Biochemist: The target is a DUF1795 domain-containing protein from Ignatzschineria, possibly just one domain of it: MNKLLKATIALGAMMILAACGDSLQSVAPQDQLFTMKISEQFQDVMDKKDAIVAVRLEGAPAENITLLQAKEGDIEKDILYAVTIDLPEGVVITLPEFEEVMNEQMDAINEIVDFKVTPVKGSETQINYIAETRLNNVPYYEYCRIAVEEQITTICMGTTNDTKGAEAAINSIQFKK

The starting design is a 79-residue minibinder: SRNYSFHLLLEALIVSKAAEVKGHDDVYDQYKELIKVLRDSDDDEEIKETWKEFLRKVYKAFNIDVSEEDIDEFVESLL

Predicted starting complex, target first:
């Protein structure tokens, strides 16, 4: 039971570990409202914000984008973004009130093929949603968190083929106290 | 087809709630009509007119002077 057998077992273990998944990094938006864990393949592309908004995030308020990441830094691949909108003084929107309106809004959006809203366990101010859209005629899934508090924060990771990674990323979100 | 972003409609909701805080509940009623029209209508002129009526109520609620020309220009930009 010699050097060659030990080397073979060690190489096999390394290949198994590499196949189990990507390494993760922690990222935060410019306003530092939360942290989340995402694949290390994602890179900050805020310097390309105007190009991305024009073709991928049509209608998103560019001045309110606080996080913008793309897989491999490629704006034509998977996009992670966050938008934060302050509520005017005296305006209060509760999560049940927001959910009711959001369902009507989503039905009014032609580009959404299907969507599903799910609760965030233990939260009275947050929901998750999943939207199916199209990107170049291929299904594109957006996994989103919405927090309805003093601000409305929307965090979405879209993907064509890594829905498990997108869901895990959204579920890793931790809002700062 | 017509494309109504989530964030545009969210801003319309927030403005409607702000008008409600100022005692102008009719703005939120008009927001609900706008969403219904956006969901159900294929008539571009109906959609444009519903947007204009919403904006008129918003500007009135906040005492903002705007011309019909400015409202028309904004609504055309939403296409």
């Amino acid at each position: 039971m010699n050097k060659l057998l030990k080397a073979t077992i060690a190489l096999g273990a390394m290949m198994i570990l590499a196949a189990c998944g990507d390494s993760l990094q922690s990222v935060a938006p410019q306003d530092q409202l939360f942290t989340m864990k995402i694949s290390e393949q994602f890179q900050d592309v805020m310097d390309k914000k105007d190009a991305i908004v024009a073709v991928r995030l049509e209608g998103a308020p560019a001045e309110n984008i606080t996080l913008l990441q793309a897989k491999e830094g490629d704006i034509e691949k998977d996009i992670l973004y966050a938008v934060t909108i302050d509520l005017p003084e005296g305006v209060v929107i509760t999560l049940p009130e927001f959910e009711e309106v959001m369902n009507e809004q989503m039905d009014a959006i032609n580009e959404i093929v299907d969507f599903k809203v799910t609760p965030v366990k233990g939260s009275e101010t947050q929901i998750n949603y999943i939207a199916e859209t199209r990107l170049n005629n291929v299904p594109y899934y957006e996994y989103c968190r919405i927090a309805v508090e003093e601000q409305i924060t929307t965090i979405c990771m879209g993907t064509t083929n890594d829905t498990k990674g997108a869901e895990a990323a959204i579920n890793s979100i931790q809002f700062k106290k | 087809s017509r494309n109504y972003s989530f964030h545009l409609l969210l801003e319309a909701l927030i403005v409607s709630k702000a008008a409600e805080v100022k005692g102008h509940d009719d703005v939120y009623d008009q927001y609900k009509e706008l969403i219904k029209v956006l969901r159900d209508s294929d008539d571009d002129e109906e959609i444009k007119e519903t947007w204009k009526e919403f904006l008129r109520k918003v500007y009135k609620a906040f005492n903002i002077d705007v011309s019909e020309e400015d409202i028309d220009e904004f609504v055309e930009s939403l296409l």

How does it sit?

Structural biologist: All structures and binding outcomes here come from computation, not measurement. The binder's first helix lays Phe6, His7, Leu10, Leu13 and Ile14 across a largely nonpolar surface that includes the target's Val83, Ile85, Phe98, Val101 and Ile152. Its second helix brings Tyr31, Ile35 and Arg39 alongside the target helix carrying Glu104 and Gln105.

Biochemist: The first step puts glycine in place of the binder's Tyr4 and glutamine in place of Phe6. What happens?

Structural biologist: The calculation has no real preference, so the starting design stays. Loop position 4 only grazes the target either way. Gln6 keeps contact with the target's Met106, loses Phe98, Met102 and Ile146, and hydrogen-bonds to Tyr129. New hydrogen bonds, also from the binder's Ser1 and Asn3, may offset the lost packing.

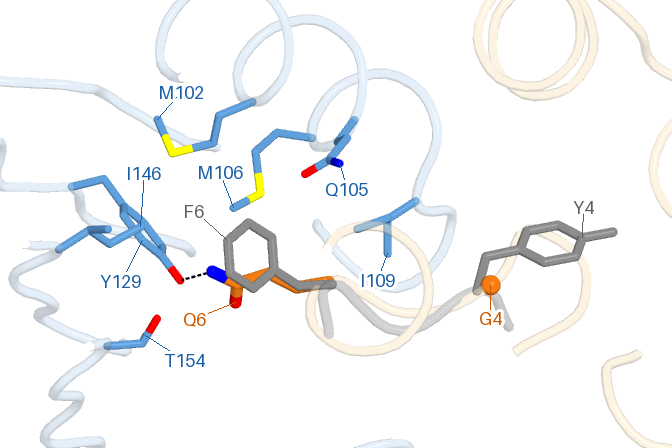
Glycine in place of Tyr4 and glutamine in place of Phe6 near the target's Met106 and Tyr129, with old side chains gray, new ones orange and target residues blue. Only one of the repeated predictions is pictured each time, with dashes for its possible hydrogen bonds; some don't hold up in repeat predictions, and the text doesn't count them.

Biochemist: And tryptophan in place of Phe6, alone?

Structural biologist: It is neither favored nor disfavored, and is not kept. The binder shifts, and the larger ring trades the target's Met102, Met106 and Ile146 for Gln105 and Thr154, keeping Phe98.

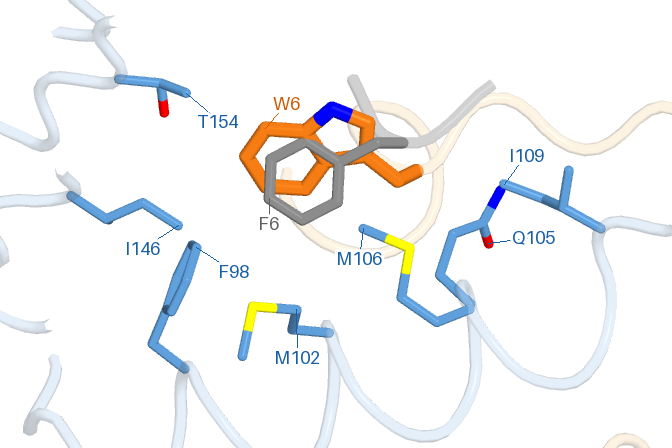
Tryptophan in place of Phe6, with the target's Phe98, Gln105 and Thr154.

Biochemist: What about phenylalanine in place of His7?

Structural biologist: This mutation is favored by the calculation and gives the best design so far. Phe7 keeps histidine's contacts with the target's Ala60, Pro61, Val83 and Thr154, and adds Tyr81. These mostly nonpolar surroundings probably suit a hydrophobic ring better than a polar imidazole.

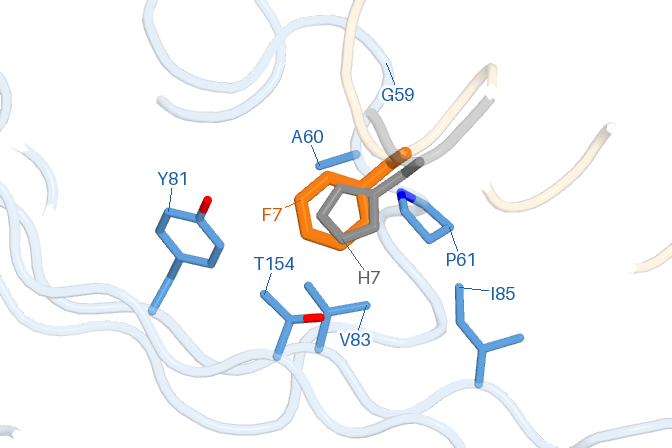
Phenylalanine in place of His7, among the target's Ala60, Pro61, Tyr81 and Val83.

Biochemist: With Phe7 carried forward, how does valine fare in place of Leu38, in the second helix?

Structural biologist: The calculation disfavors it. Both side chains merely brush the target's Ala108, so the contacts offer no explanation.

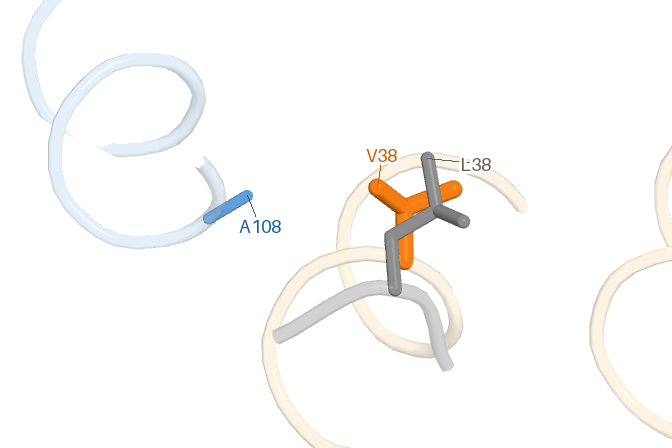
Valine in place of Leu38, near the target's Ala108.

Biochemist: Glutamine in place of Ser5, in the opening loop?

Structural biologist: That is disfavored. Serine lies against the target's Gly59, whereas glutamine meets Ile109, and neighboring binder residues pick up new contacts. Perhaps the longer side chain rearranges a loop that fits better with a small one.

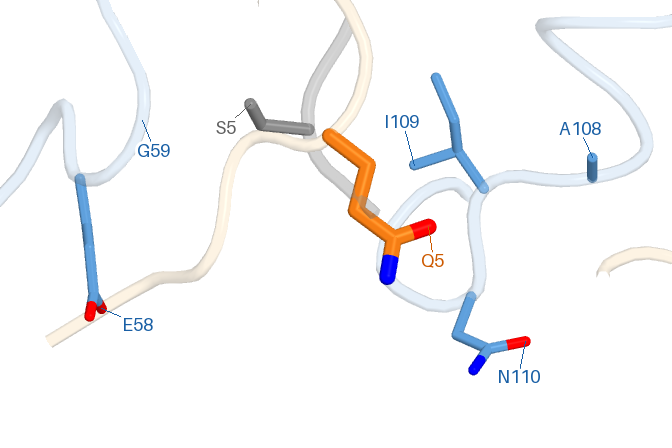
Glutamine in place of Ser5, with the target's Gly59 and Ile109.

Biochemist: What of alanine in place of Glu11 together with isoleucine in place of Val21?

Structural biologist: The pair is disfavored by the calculation. Ala11 gives up glutamate's faint contact with the target's Pro61 and Ile85, while Ile21 adds Gly90 to valine's contact with Val91. Neither mutation can be blamed separately.

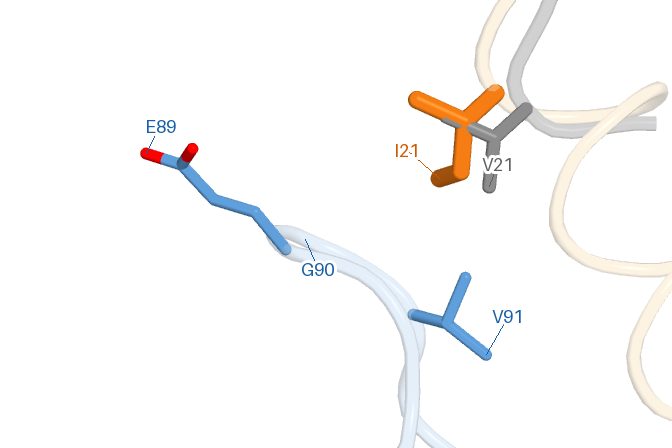
Isoleucine in place of Val21, beside the target's Gly90 and Val91.

Biochemist: Suppose phenylalanine goes in place of Tyr31?

Structural biologist: The calculation favors the existing tyrosine. The ring still rests on the target's Val101, but without a hydroxyl it cannot hydrogen-bond to Gln105. The bond from the binder's Leu9 backbone to Gln105 also disappears, suggesting that the hydroxyl helps hold that glutamine in position.

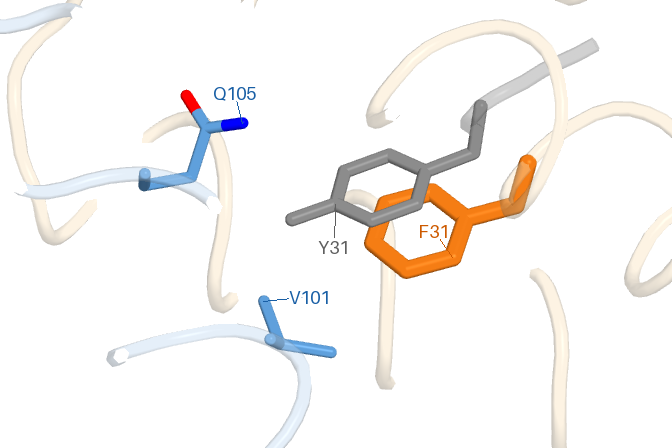
Phenylalanine in place of Tyr31, with the target's Val101 and Gln105.

Biochemist: How about phenylalanine in place of Leu10, plus valine in place of Ile35?

Structural biologist: Together they are disfavored. Phe10 keeps the target's Phe98 and Ile152 and also reaches Ile85, while Val35 touches Glu104 as isoleucine does. Crowding at position 10 or thinner packing at 35 is possible, but the contacts don't settle it.

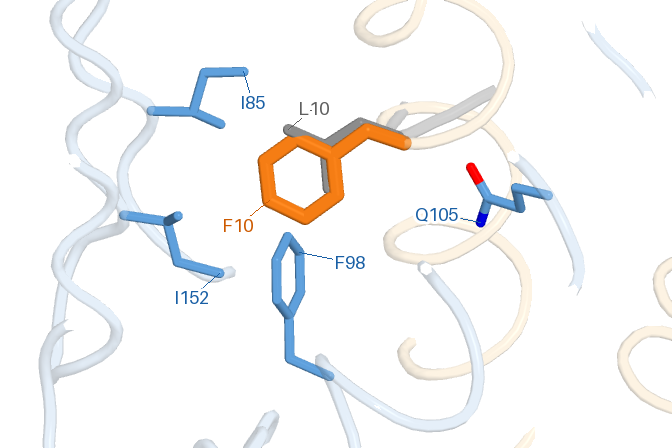
Phenylalanine in place of Leu10, among the target's Ile85, Phe98 and Ile152.

Biochemist: And isoleucine in place of Ala18, again with valine in place of Ile35?

Structural biologist: This combination is strongly disfavored by the calculation. Val35 still meets the target's Glu104. Ile18 adds Val91 to alanine's contact with Pro88, but the binder's Ile14 loses Pro88 and its Arg39 loses Ala108. Bulk at 18 might prop the helix away from the target's loop, though neither mutation appears alone.

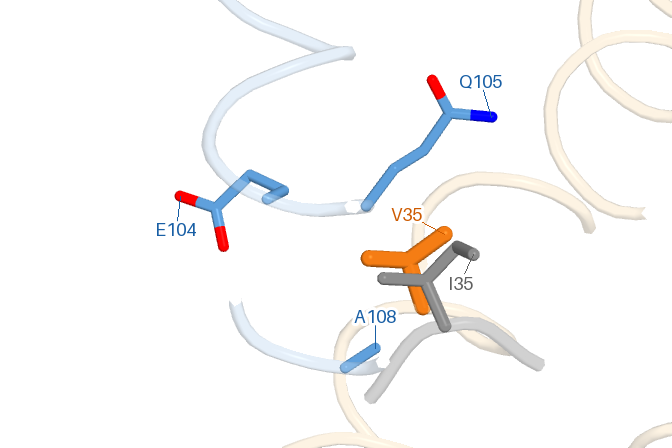
Valine in place of Ile35, with the target's Glu104, Gln105 and Ala108.

Biochemist: What does lysine in place of Tyr28 do?

Structural biologist: It comes out disfavored. Tyrosine only skims the target's Val101, and lysine makes no lasting contact. So small a loss hardly explains the result; the ring may instead support the binder's own fold.

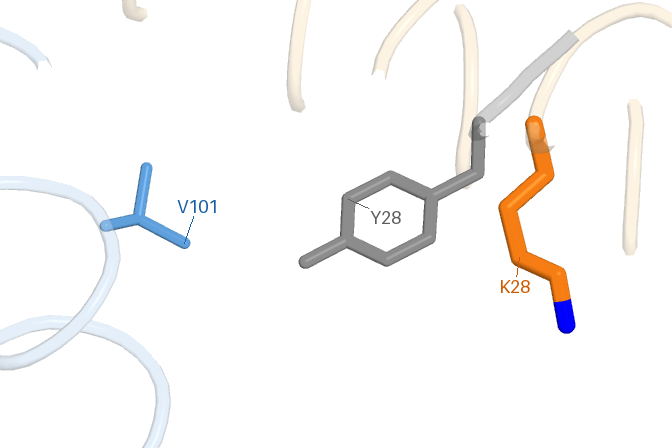
Lysine in place of Tyr28, near the target's Val101.

Biochemist: Alanine in place of Leu38?

Structural biologist: The calculation is indifferent, and leucine stays. Alanine likewise just grazes the target's Ala108. Since it is tolerated, valine's penalty is unlikely to reflect lost bulk; valine's weaker helix propensity is one possibility.

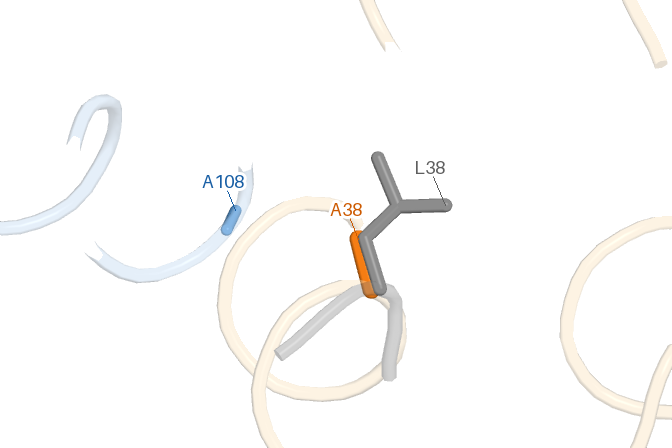
Alanine in place of Leu38, near the target's Ala108.

Biochemist: What happens with histidine in place of Ile35?

Structural biologist: The step is disfavored. Histidine keeps the packing against the target's Glu104 and adds a hydrogen bond to it, but the binder's Tyr31 and Leu9 both lose their bonds to Gln105. The same two vanish with Phe31, which strengthens the inference that they matter.

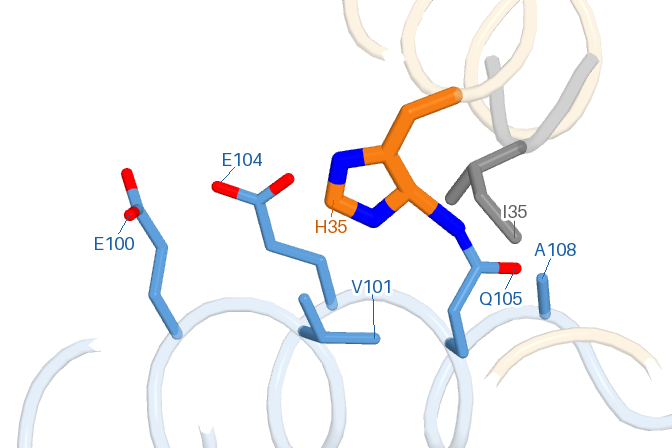
Histidine in place of Ile35, beside the target's Glu104 and Gln105.

Biochemist: And valine in place of Arg39?

Structural biologist: Neither version is favored, so arginine remains. Both touch the target's Asp107 and Ala108. The starting design's salt bridge to Glu104 is not seen in the best design so far, so the charge probably contributes little.

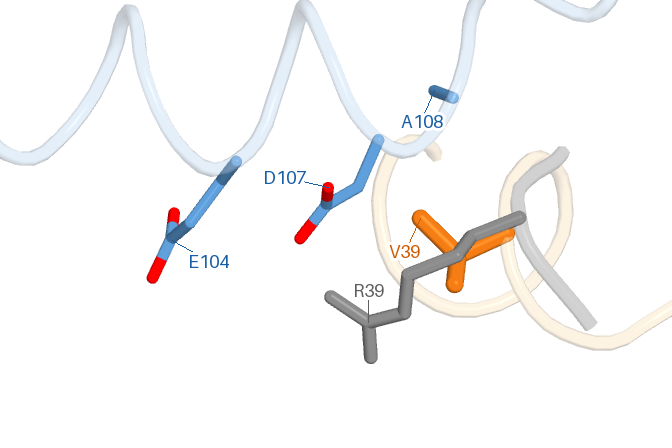
Valine in place of Arg39, with the target's Glu104, Asp107 and Ala108.

Biochemist: Back in the first helix, alanine in place of Leu13?

Structural biologist: The calculation disfavors that mutation. Leucine sits against the target's Val101, which alanine scarcely reaches. The binder's Tyr31 also loses Val101, and its Lys17 loses Ile93, so removing bulk seems to loosen the whole patch.

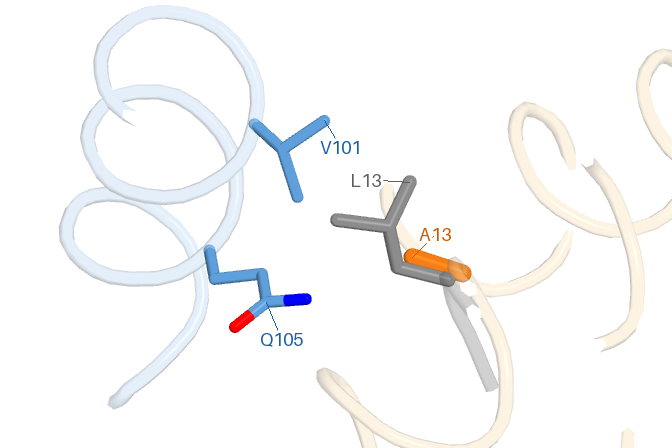
Alanine in place of Leu13, near the target's Val101 and Gln105.

Biochemist: Phenylalanine in place of Tyr4?

Structural biologist: It is a draw in the calculation, and is not carried forward. Tyrosine lightly touches the target's Ala108, Ile109 and Glu111, and phenylalanine only Glu111, consistent with a peripheral position.

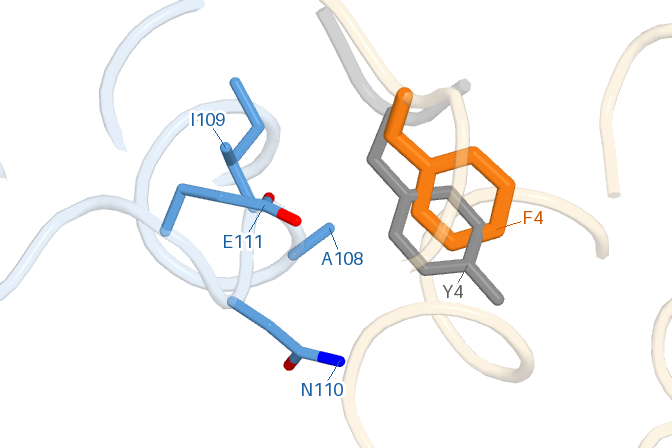
Phenylalanine in place of Tyr4, near the target's Ala108, Ile109 and Glu111.

Biochemist: What about tryptophan in place of Phe6 with tyrosine in place of Leu13?

Structural biologist: The pair is strongly favored by the calculation, and both are kept. In the best design so far, Phe6 touches the target's Met102 and Met106. Trp6 adds Phe98, Ile109, Ile146 and Thr154, and both contacts and hydrogen-bonds to Gln105. Tyr13 retains leucine's contact with Val101, extends to Ile93 and hydrogen-bonds to Glu97. Each ring plausibly fills nonpolar space while offering a polar group to its edge. Still, tryptophan alone makes no difference in the His7 design, and Tyr13 never appears alone, so the credit cannot be divided.

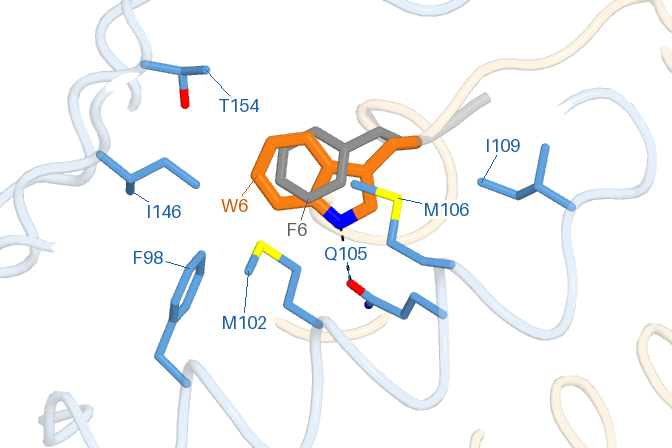
Tryptophan in place of Phe6, among the target's Phe98, Met102, Gln105, Met106 and Ile146.

Biochemist: Which design is best overall?

Structural biologist: The one with Trp6, Phe7 and Tyr13. The calculation strongly favors it over the start and models its interface with confidence.

Its sequence is: SRNYSWFLLLEAYIVSKAAEVKGHDDVYDQYKELIKVLRDSDDDEEIKETWKEFLRKVYKAFNIDVSEEDIDEFVESLL

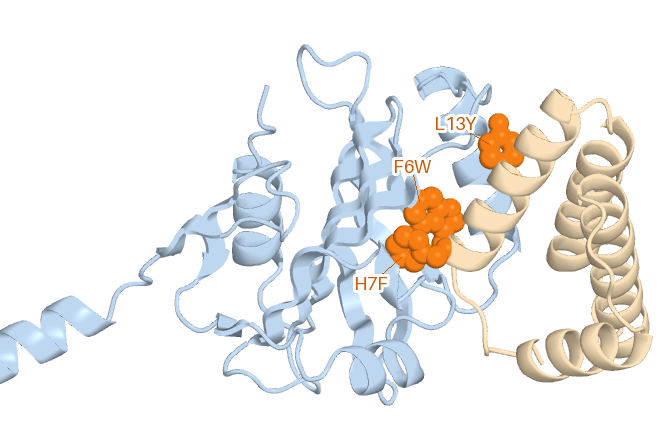
The whole final complex, with the target pale blue, the binder pale orange and side chains that differ from the start as orange spheres.

Biochemist: So what does this target want from a binder?

Structural biologist: The predictions favor large aromatic side chains along the binder's first helix: phenylalanine at 7, against the target's Tyr81 and Val83, and, as a pair, tryptophan at 6 by Phe98 and Met102 with tyrosine at 13 spanning Ile93, Val101 and Glu97. The binder's Leu10 and Ile14 continue that nonpolar face, and its Lys17 forms a salt bridge with the target's Glu97.

They also favor keeping the target's Gln105 hydrogen-bonded to the binder's Tyr31 hydroxyl and Leu9 backbone, with isoleucine nearby at 35. Binder positions 4 and 39 look tolerant.

The calculation disfavors alanine at 13, phenylalanine at 31, histidine at 35, glutamine at 5, lysine at 28 and valine at 38. Enlarging Leu10, Ala18 or Val21 is also suspect, though each of those mutations is disfavored only in a pair.